# Shaping a minibinder against a bacterial PH domain-containing protein

The target is a bacterial PH domain-containing protein. Its site combines a hydrophobic, largely helical stretch, neighbouring strands and a group of positively charged side chains.

Target sequence: MALRDKMRESAQPFLSPGETITQVIGAQTASQYVAAFAGVFVFLGLNRYRILAVTSHRILVLDAGPASMKKARSVVTELPRATRLGPGTGVWHVLPVANEKLRIHRRFFKDIEAADAVLAGR

The starting binder has 72 residues, with three helices and an acidic loop: NILKIKLKIAKIYDITFLALQFLSIKEVEELKAEAEGDDDDDDDYSMMTNIFIQQLEVVLEMKKKAKKAKQQ

Here is the predicted structure of the unmutated complex.
């Protein structure tokens, strides 16, 4: 089962009845530079993976833990659906959420672009 | 003991990162491609593979920046 499918399936319990996920977007809370310059041990201690579950009604920010982004564990916060997620450029995009910075790898730029495209129909 | 093993593995990856500085851009790109496999957009990488790929990407960024600075 592909990564996005695992993420989507794991996020289902956090949805309201009738709510559907249109995109899942993986993110991490530690900077991409931590493992390189501070070391892998420091990265393992600082990092939490997040899942952004874009739904018809809102954007859920879910905690996925320190090991991978494949399984949502709990709700961190909720963003209004109208929140613009991109555009993403380069390899990593930084999205400020509450008191943290979410780092979104370019592998998810197509997902944030698709989520934002719905907003363009204002 | 599991924490002790994880620390030893983390040390190995930190030593590997230093060694990556001696490789060319092409060699690092080849290592990254091998680590990612064929379906890189939706691959479910292990924790350590994901960290390694992240380190390779930083090395590539550094090497490309250094190359661009020399050309200017």
């Amino acid at each position: 089962m592909a990564l996005r499918d695992k993420m989507r399936e794991s996020a289902q319990p956090f949805l309201s009845p009738g709510e559907t996920i249109t995109q899942v977007i993986g993110a991490q809370t530690a900077s991409q530079y931590v493992a390189a310059f501070a070391g892998v041990f420091v990265f393992l201690g600082l990092n939490r993976y997040r899942i952004l579950a874009v739904t018809s009604h809102r954007i859920l920010v879910l905690d996925a833990g320190p090991a991978s982004m494949k399984k949502a564990r709990s709700v961190v916060t909720e963003l209004p659906r109208a929140t613009r997620l991109g555009p993403g450029t380069g390899v990593w995009h930084v999205l400020p959420v509450a008191n943290e910075k979410l780092r979104i790898h370019r592998r998810f730029f197509k997902d944030i672009e698709a989520a934002d495209a719905v907003l363009a129909g204002r | 003991n599991i924490l002790k093993i994880k620390l030893k593995i983390a040390k190995i990856y930190d030593i590997t990162f230093l060694a990556l500085q001696f490789l060319s851009i092409k060699e690092v790109e080849e290592l990254k491609a091998e680590a990612e496999g064929d379906d890189d957009d939706d691959d479910d990488y292990s924790m350590m593979t994901n960290i390694f790929i992240q380190q390779l990407e930083v090395v590539l960024e550094m090497k490309k920046k250094a190359k661009k600075a020399k050309q200017q």

All structures and outcomes here are computed predictions, not laboratory measurements. Each round mutates the binder and compares it with the reference, the best design so far.

## The helices and the acidic loop

Round 1. Binder L7, in helix 1, packs on target F41, while binder E61, in helix 3, hydrogen-bonds to and rests on target Y33. Would L7V/E61D outcompete the reference?

Result: No, it is predicted to lose. No reliable pose emerges. Both side chains get shorter and may fall short of their partners.

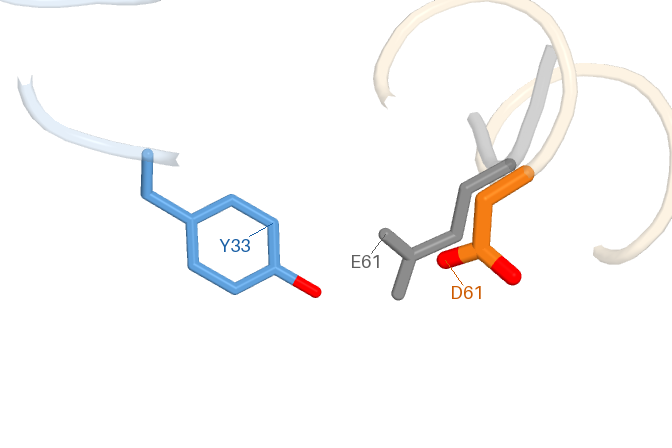
E61D beside target Y33, with the old side chain gray, the new one orange and target residues blue, as in every close-up. Dashes in these pictures mark polar contacts in a single prediction; a bond that most other predictions lack is treated as absent in the text.

Round 2. Binder D14 hydrogen-bonds to the target's V40 backbone and Y13 grazes that residue, while binder K6 and I25 have no steady partner. Would K6L/Y13H/D14K/I25E tighten or loosen the grip?

Result: Neither, by prediction, so the reference stays. Binder L6 reaches target F41, but the other new residues make no lasting contact. The added packing may offset the lost hydrogen bond.

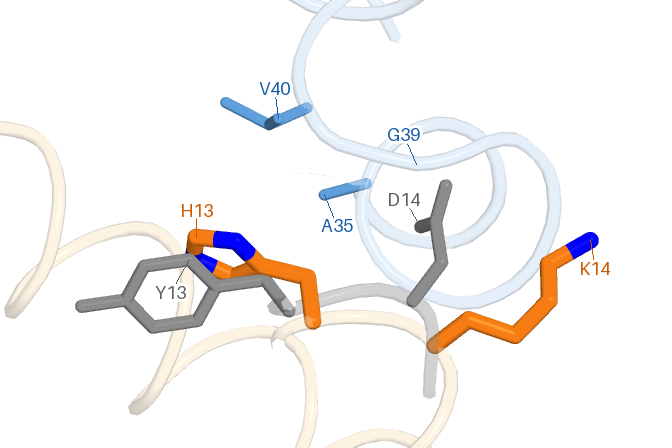
D14K and Y13H near target A35, G39 and V40.

Round 3. The backbone of binder loop residue D41 hydrogen-bonds to target R4 and R107, and its side chain pairs with target K110. Binder E57 packs and hydrogen-bonds with target H105. How would D41N/E57M fare?

Result: Likely far worse, with no dependable pose predicted. Removing acids that face lysine and histidine may be costly, though either mutation could be responsible.

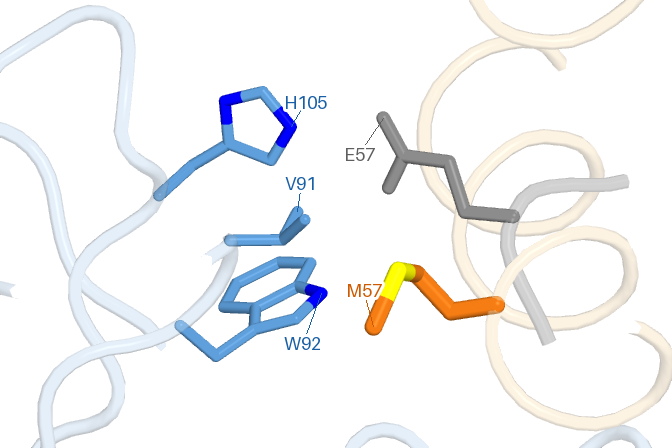
E57M near target V91, W92 and H105.

Round 4. Binder D14 bonds to the target's V40 backbone. In helix 3, M47 touches target L44 and A67, I51 touches target V40, F43 and L44, and Q54 meets target Q28 and W92. Should D14S/M47T/I51A/Q54E bind worse than the reference?

Result: Yes, far worse is the prediction, and the placement is uncertain. Shrinking binder M47 and I51 plausibly leaves the hydrophobic patch poorly covered.

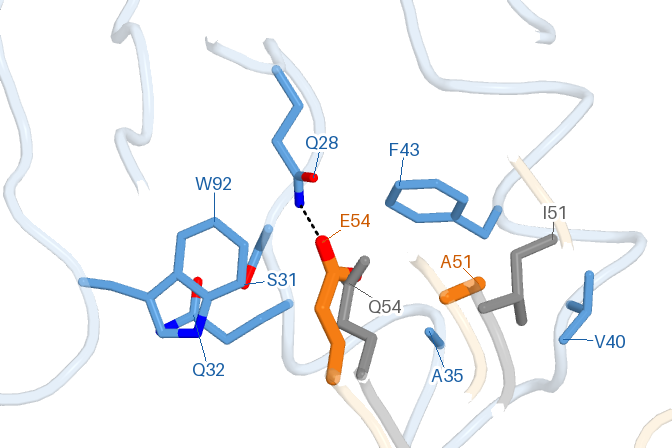
Q54E and I51A among target Q28, A35, V40, F43 and W92.

Round 5. Binder D42 nestles against target A2, L3 and R4, with backbone hydrogen bonds and a salt bridge to R4. Binder Y45 brushes target R107, Q54 meets target Q28 and W92, and the binder's own L3 is free. Would L3K/D42N/Y45R/Q54H beat the reference?

Result: No, it is predicted to lose heavily, without a settled pose. The loop drops an acid and gains an arginine, which probably suits its positively charged partners poorly.

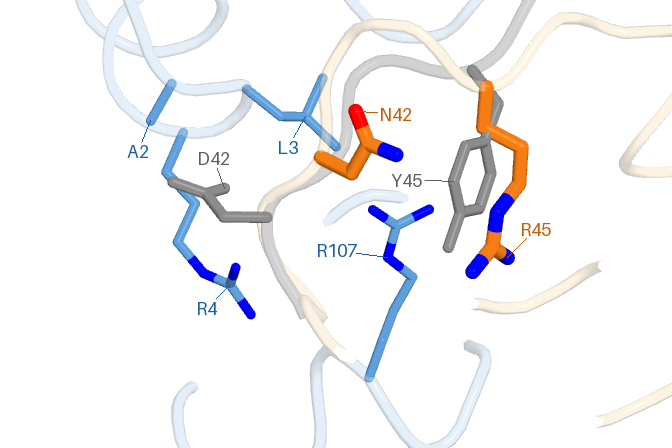
D42N and Y45R near target A2, L3, R4 and R107.

Round 6. Binder A10 packs on target F41, I51 on target V40, F43 and L44, and M62 on target F37, while binder Y45 skims target R107. Would A10K/Y45D/I51Q/M62E strengthen or weaken the hold?

Result: The predicted hold weakens greatly, and no convincing complex forms. Polar and charged groups now face greasy surfaces, where they may shed water without finding partners.

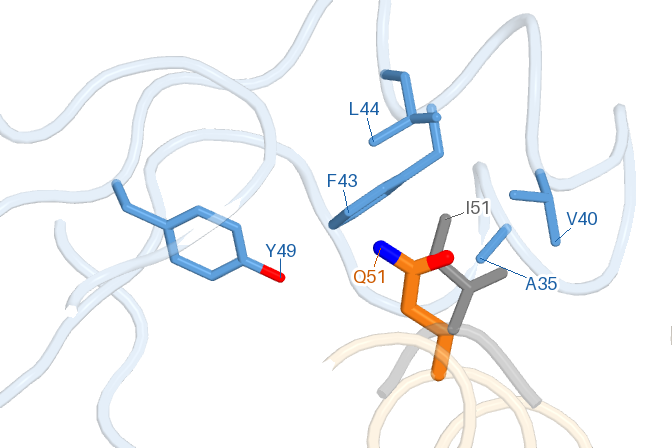
I51Q near target A35, V40, F43, L44 and Y49.

## Around the target's hydrophobic stretch

Round 7. In helix 1, binder A10 lies on target F41 and D14 bonds to the target's V40 backbone. Were the binder to carry A10S/D14N, how would it fare?

Result: Likely better, by prediction, and it becomes the reference. Binder S10 has no steady partner, N14 only grazes target F37, A38 and G39, and Q54 gains packing on target A35. These contacts do not explain the gain.

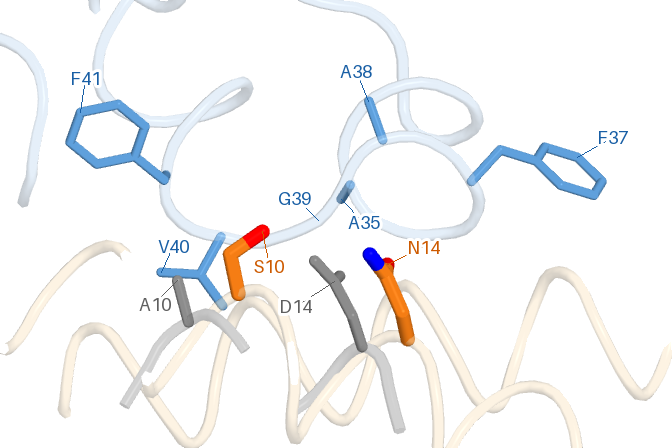
D14N and A10S beside target F37, A38, G39, V40 and F41.

Round 8. In helix 3, binder I51 now packs on target V40 and F43, and Q55 on target A36. Should I51W/Q55F bind worse?

Result: No, predicted binding is about the same, and neither mutation is kept. Binder W51 packs on target A35 and V40 and hydrogen-bonds to the A35 backbone, while F55 stays on target A36. Binder F17 loses target A36, so the added bulk seems to trade contacts.

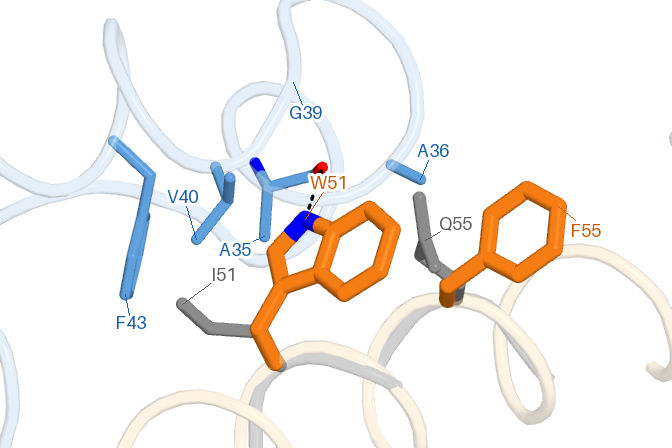
I51W and Q55F near target A35, A36, V40 and F43.

## The strands and the loop's partners

Round 9. Binder D41 holds target R4 and R107, Q54 meets target Q28, A35 and W92, and E57 meets target H105. Binder L3 has no steady contact. Would L3F/D41P/Q54S/E57A outcompete the reference?

Result: No, it is predicted to fall far behind, with no trustworthy pose. Proline may distort the loop, and the short serine and alanine probably cannot reach the target's strands.

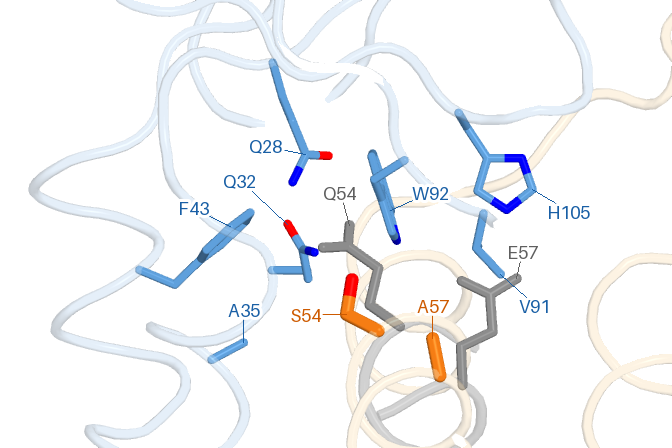
Q54S and E57A near target Q28, A35, W92 and H105.

Round 10. Binder L7 now lacks a steady partner, and the backbone of binder D43 hydrogen-bonds to target R107. Would L7F/D43E tighten or loosen the grip?

Result: Tighten it, the prediction says, and both mutations carry forward. Binder E43 keeps the backbone bond and the negative charge, while F7 makes no steady contact at this stage. The cause is unclear from the contacts.

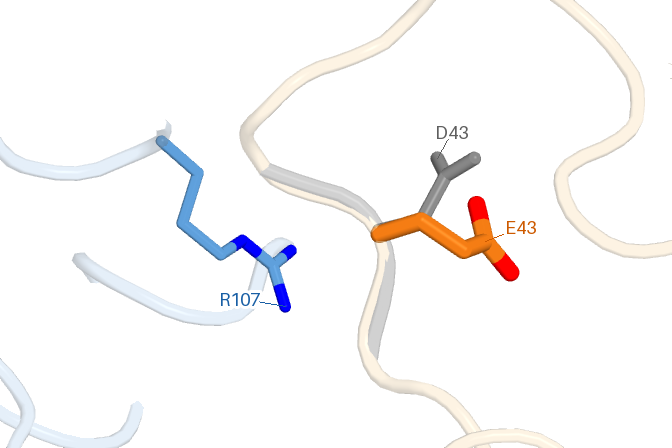
D43E beside target R107.

## The start of helix 3 and its surroundings

Round 11. Binder F17 packs on target A36 and F37, and binder M47 on target L44 and A67. How would F17W/M47F compare?

Result: Predicted on par, so the reference stands. Binder F47 additionally reaches target V40 and F43, but I51 loses target V40 and W17 keeps only target F37. Larger rings again appear to redistribute the packing.

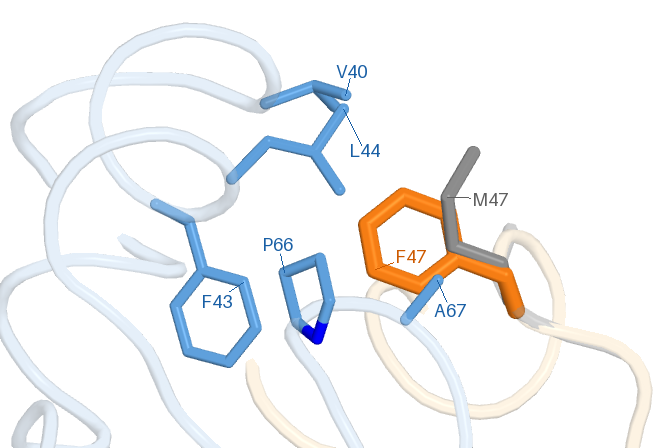
M47F among target V40, F43, L44, P66 and A67.

Round 12. Binder M47 rests on target L44 and A67, and Q55 hydrogen-bonds to the target's A35 backbone. Binder K32 and E34, in helix 2, have no steady contacts. Should K32L/E34K/M47Q/Q55L bind worse?

Result: No, it is predicted to bind better and becomes the reference. Binder Q47 hydrogen-bonds to the target's P66 backbone and packs on A67, while L55 covers target A35 and A36. Helix 2's new residues stay free, and binder S10 settles on target V40 and F41. An amide beside exposed backbone and a leucine against alanines both make chemical sense, though neither is tested alone.

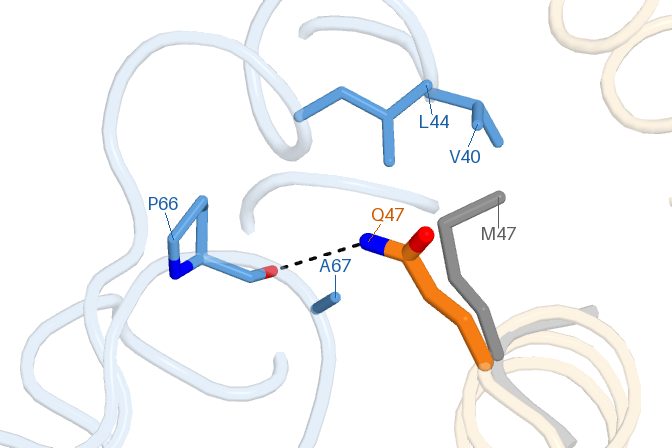
M47Q near target V40, L44, P66 and A67.

## The loop and the ends of helix 3

Round 13. Binder D42 grips target A2, L3 and R4, and binder E61 engages target Y33. Would D42Y/E61R outdo the reference?

Result: No, it is predicted to lose badly, and the pose shifts. Binder R61 still packs and hydrogen-bonds with target Y33, but Y42 merely brushes target A2. Losing the aspartate's salt bridge and hydrogen bonds is the likelier cause.

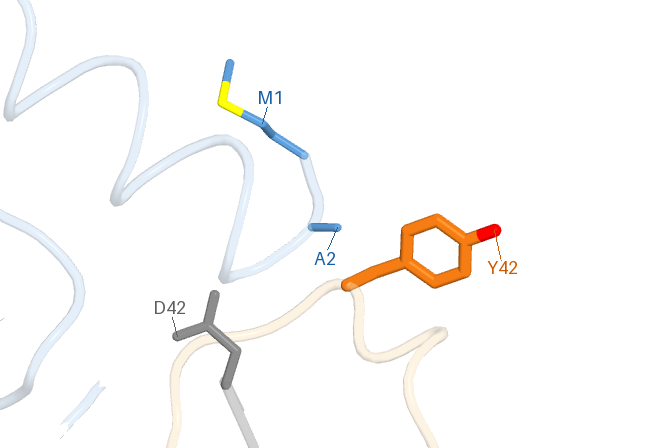
D42Y near target M1 and A2, with the old binder laid onto the new pose.

Round 14. Binder E43 makes a backbone bond to target R107, and Q47 meets target P66 and A67. Would restoring the starting residues with E43D/Q47M strengthen or weaken the hold?

Result: Weaken it, by prediction. Binder M47 packs on target L44 and A67 and makes a backbone bond with A67, but the bond to target P66 goes. Binder D43 and D41 both lose target R107, suggesting a less well seated loop.

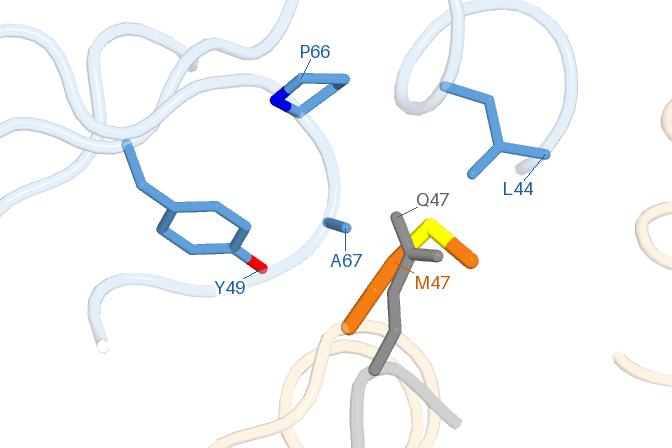
Q47M near target L44, Y49, P66 and A67.

## The helices along the target's aromatic residues

Round 15. Binder N14 now hydrogen-bonds to the target's V40 backbone, while binder I9, A19 and E30 have no steady partners. How would I9T/N14D/A19L/E30K fare?

Result: Likely better, and this predicted gain makes it the reference. Binder D14 keeps the bond and packs on target G39 and V40, while the other new residues stay free. Aspartate may fit more snugly here, but round 7 improved while removing it, so its benefit is uncertain.

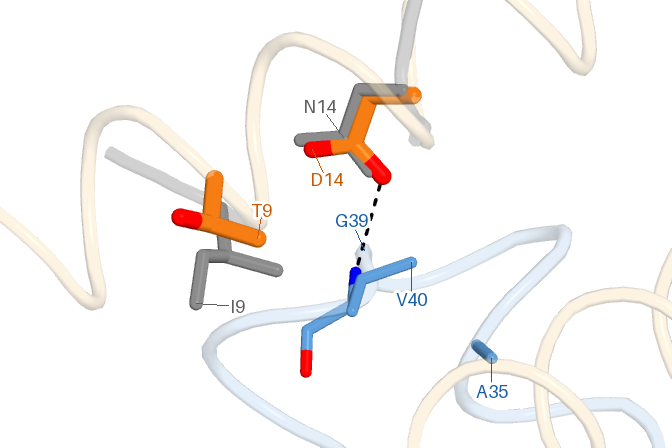
N14D and I9T near target A35, G39 and V40.

Round 16. Binder E61 packs and hydrogen-bonds with target Y33, and binder M62 lies on target F37. Should E61V/M62N bind worse?

Result: Yes, far worse in the prediction. Neither new residue holds a steady contact. Shorter side chains probably leave this end of helix 3 unable to reach the target's rings.

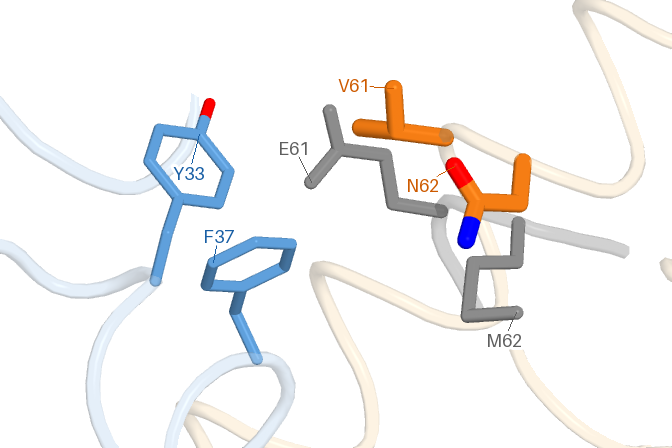
E61V and M62N near target Y33 and F37.

Round 17. Binder S10 packs on target V40 and F41, I51 on target V40, F43 and L44, and E61 on target Y33. Binder L32 grazes target R106. Would S10G/L32F/I51M/E61F outcompete the reference?

Result: No, a large loss is predicted, with no reliable pose. Glycine may destabilize helix 1, and phenylalanine cannot hydrogen-bond to target Y33, but the mutations' effects cannot be separated.

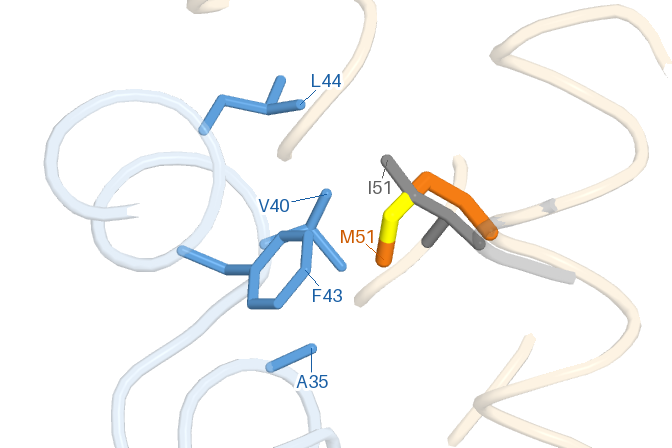
I51M near target A35, V40, F43 and L44.

## What this target wants

The best design comes from round 15 and is predicted to bind far better than the start, with a confidently modelled interface. It carries L7F/I9T/A10S/A19L/E30K/K32L/E34K/D43E/M47Q/Q55L.

Final sequence: NILKIKFKTSKIYDITFLLLQFLSIKEVEKLLAKAEGDDDDDEDYSQMTNIFIQLLEVVLEMKKKAKKAKQQ

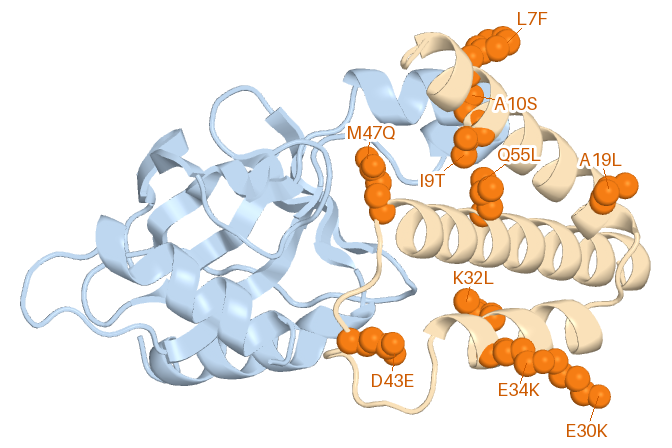
The final complex, with the target pale blue, the binder pale orange and side chains that differ from the start as orange spheres.

The predictions favor an acidic loop at binder positions 41 to 44, facing target R4, K6, R107 and K110, with D42 the best-supported anchor. They also favor nonpolar cover for the target's stretch from Y33 to L44, supplied by binder F7, F17, I51, L55, V58 and M62, alongside a small residue at 10.

Around that core, the favored side chains are polar: binder D14 and Q47 bond to the target's backbone, while Q54, E57 and E61 reach target Q28, H105 and Y33 respectively.

Most of this evidence comes from combined mutations. With that caution, the predictions argue against removing the loop's acids, shortening binder residues 54, 57, 61 or 62, or making position 51 small or polar. Larger aromatics at 17, 47, 51 and 55 are tolerated but bring no predicted gain.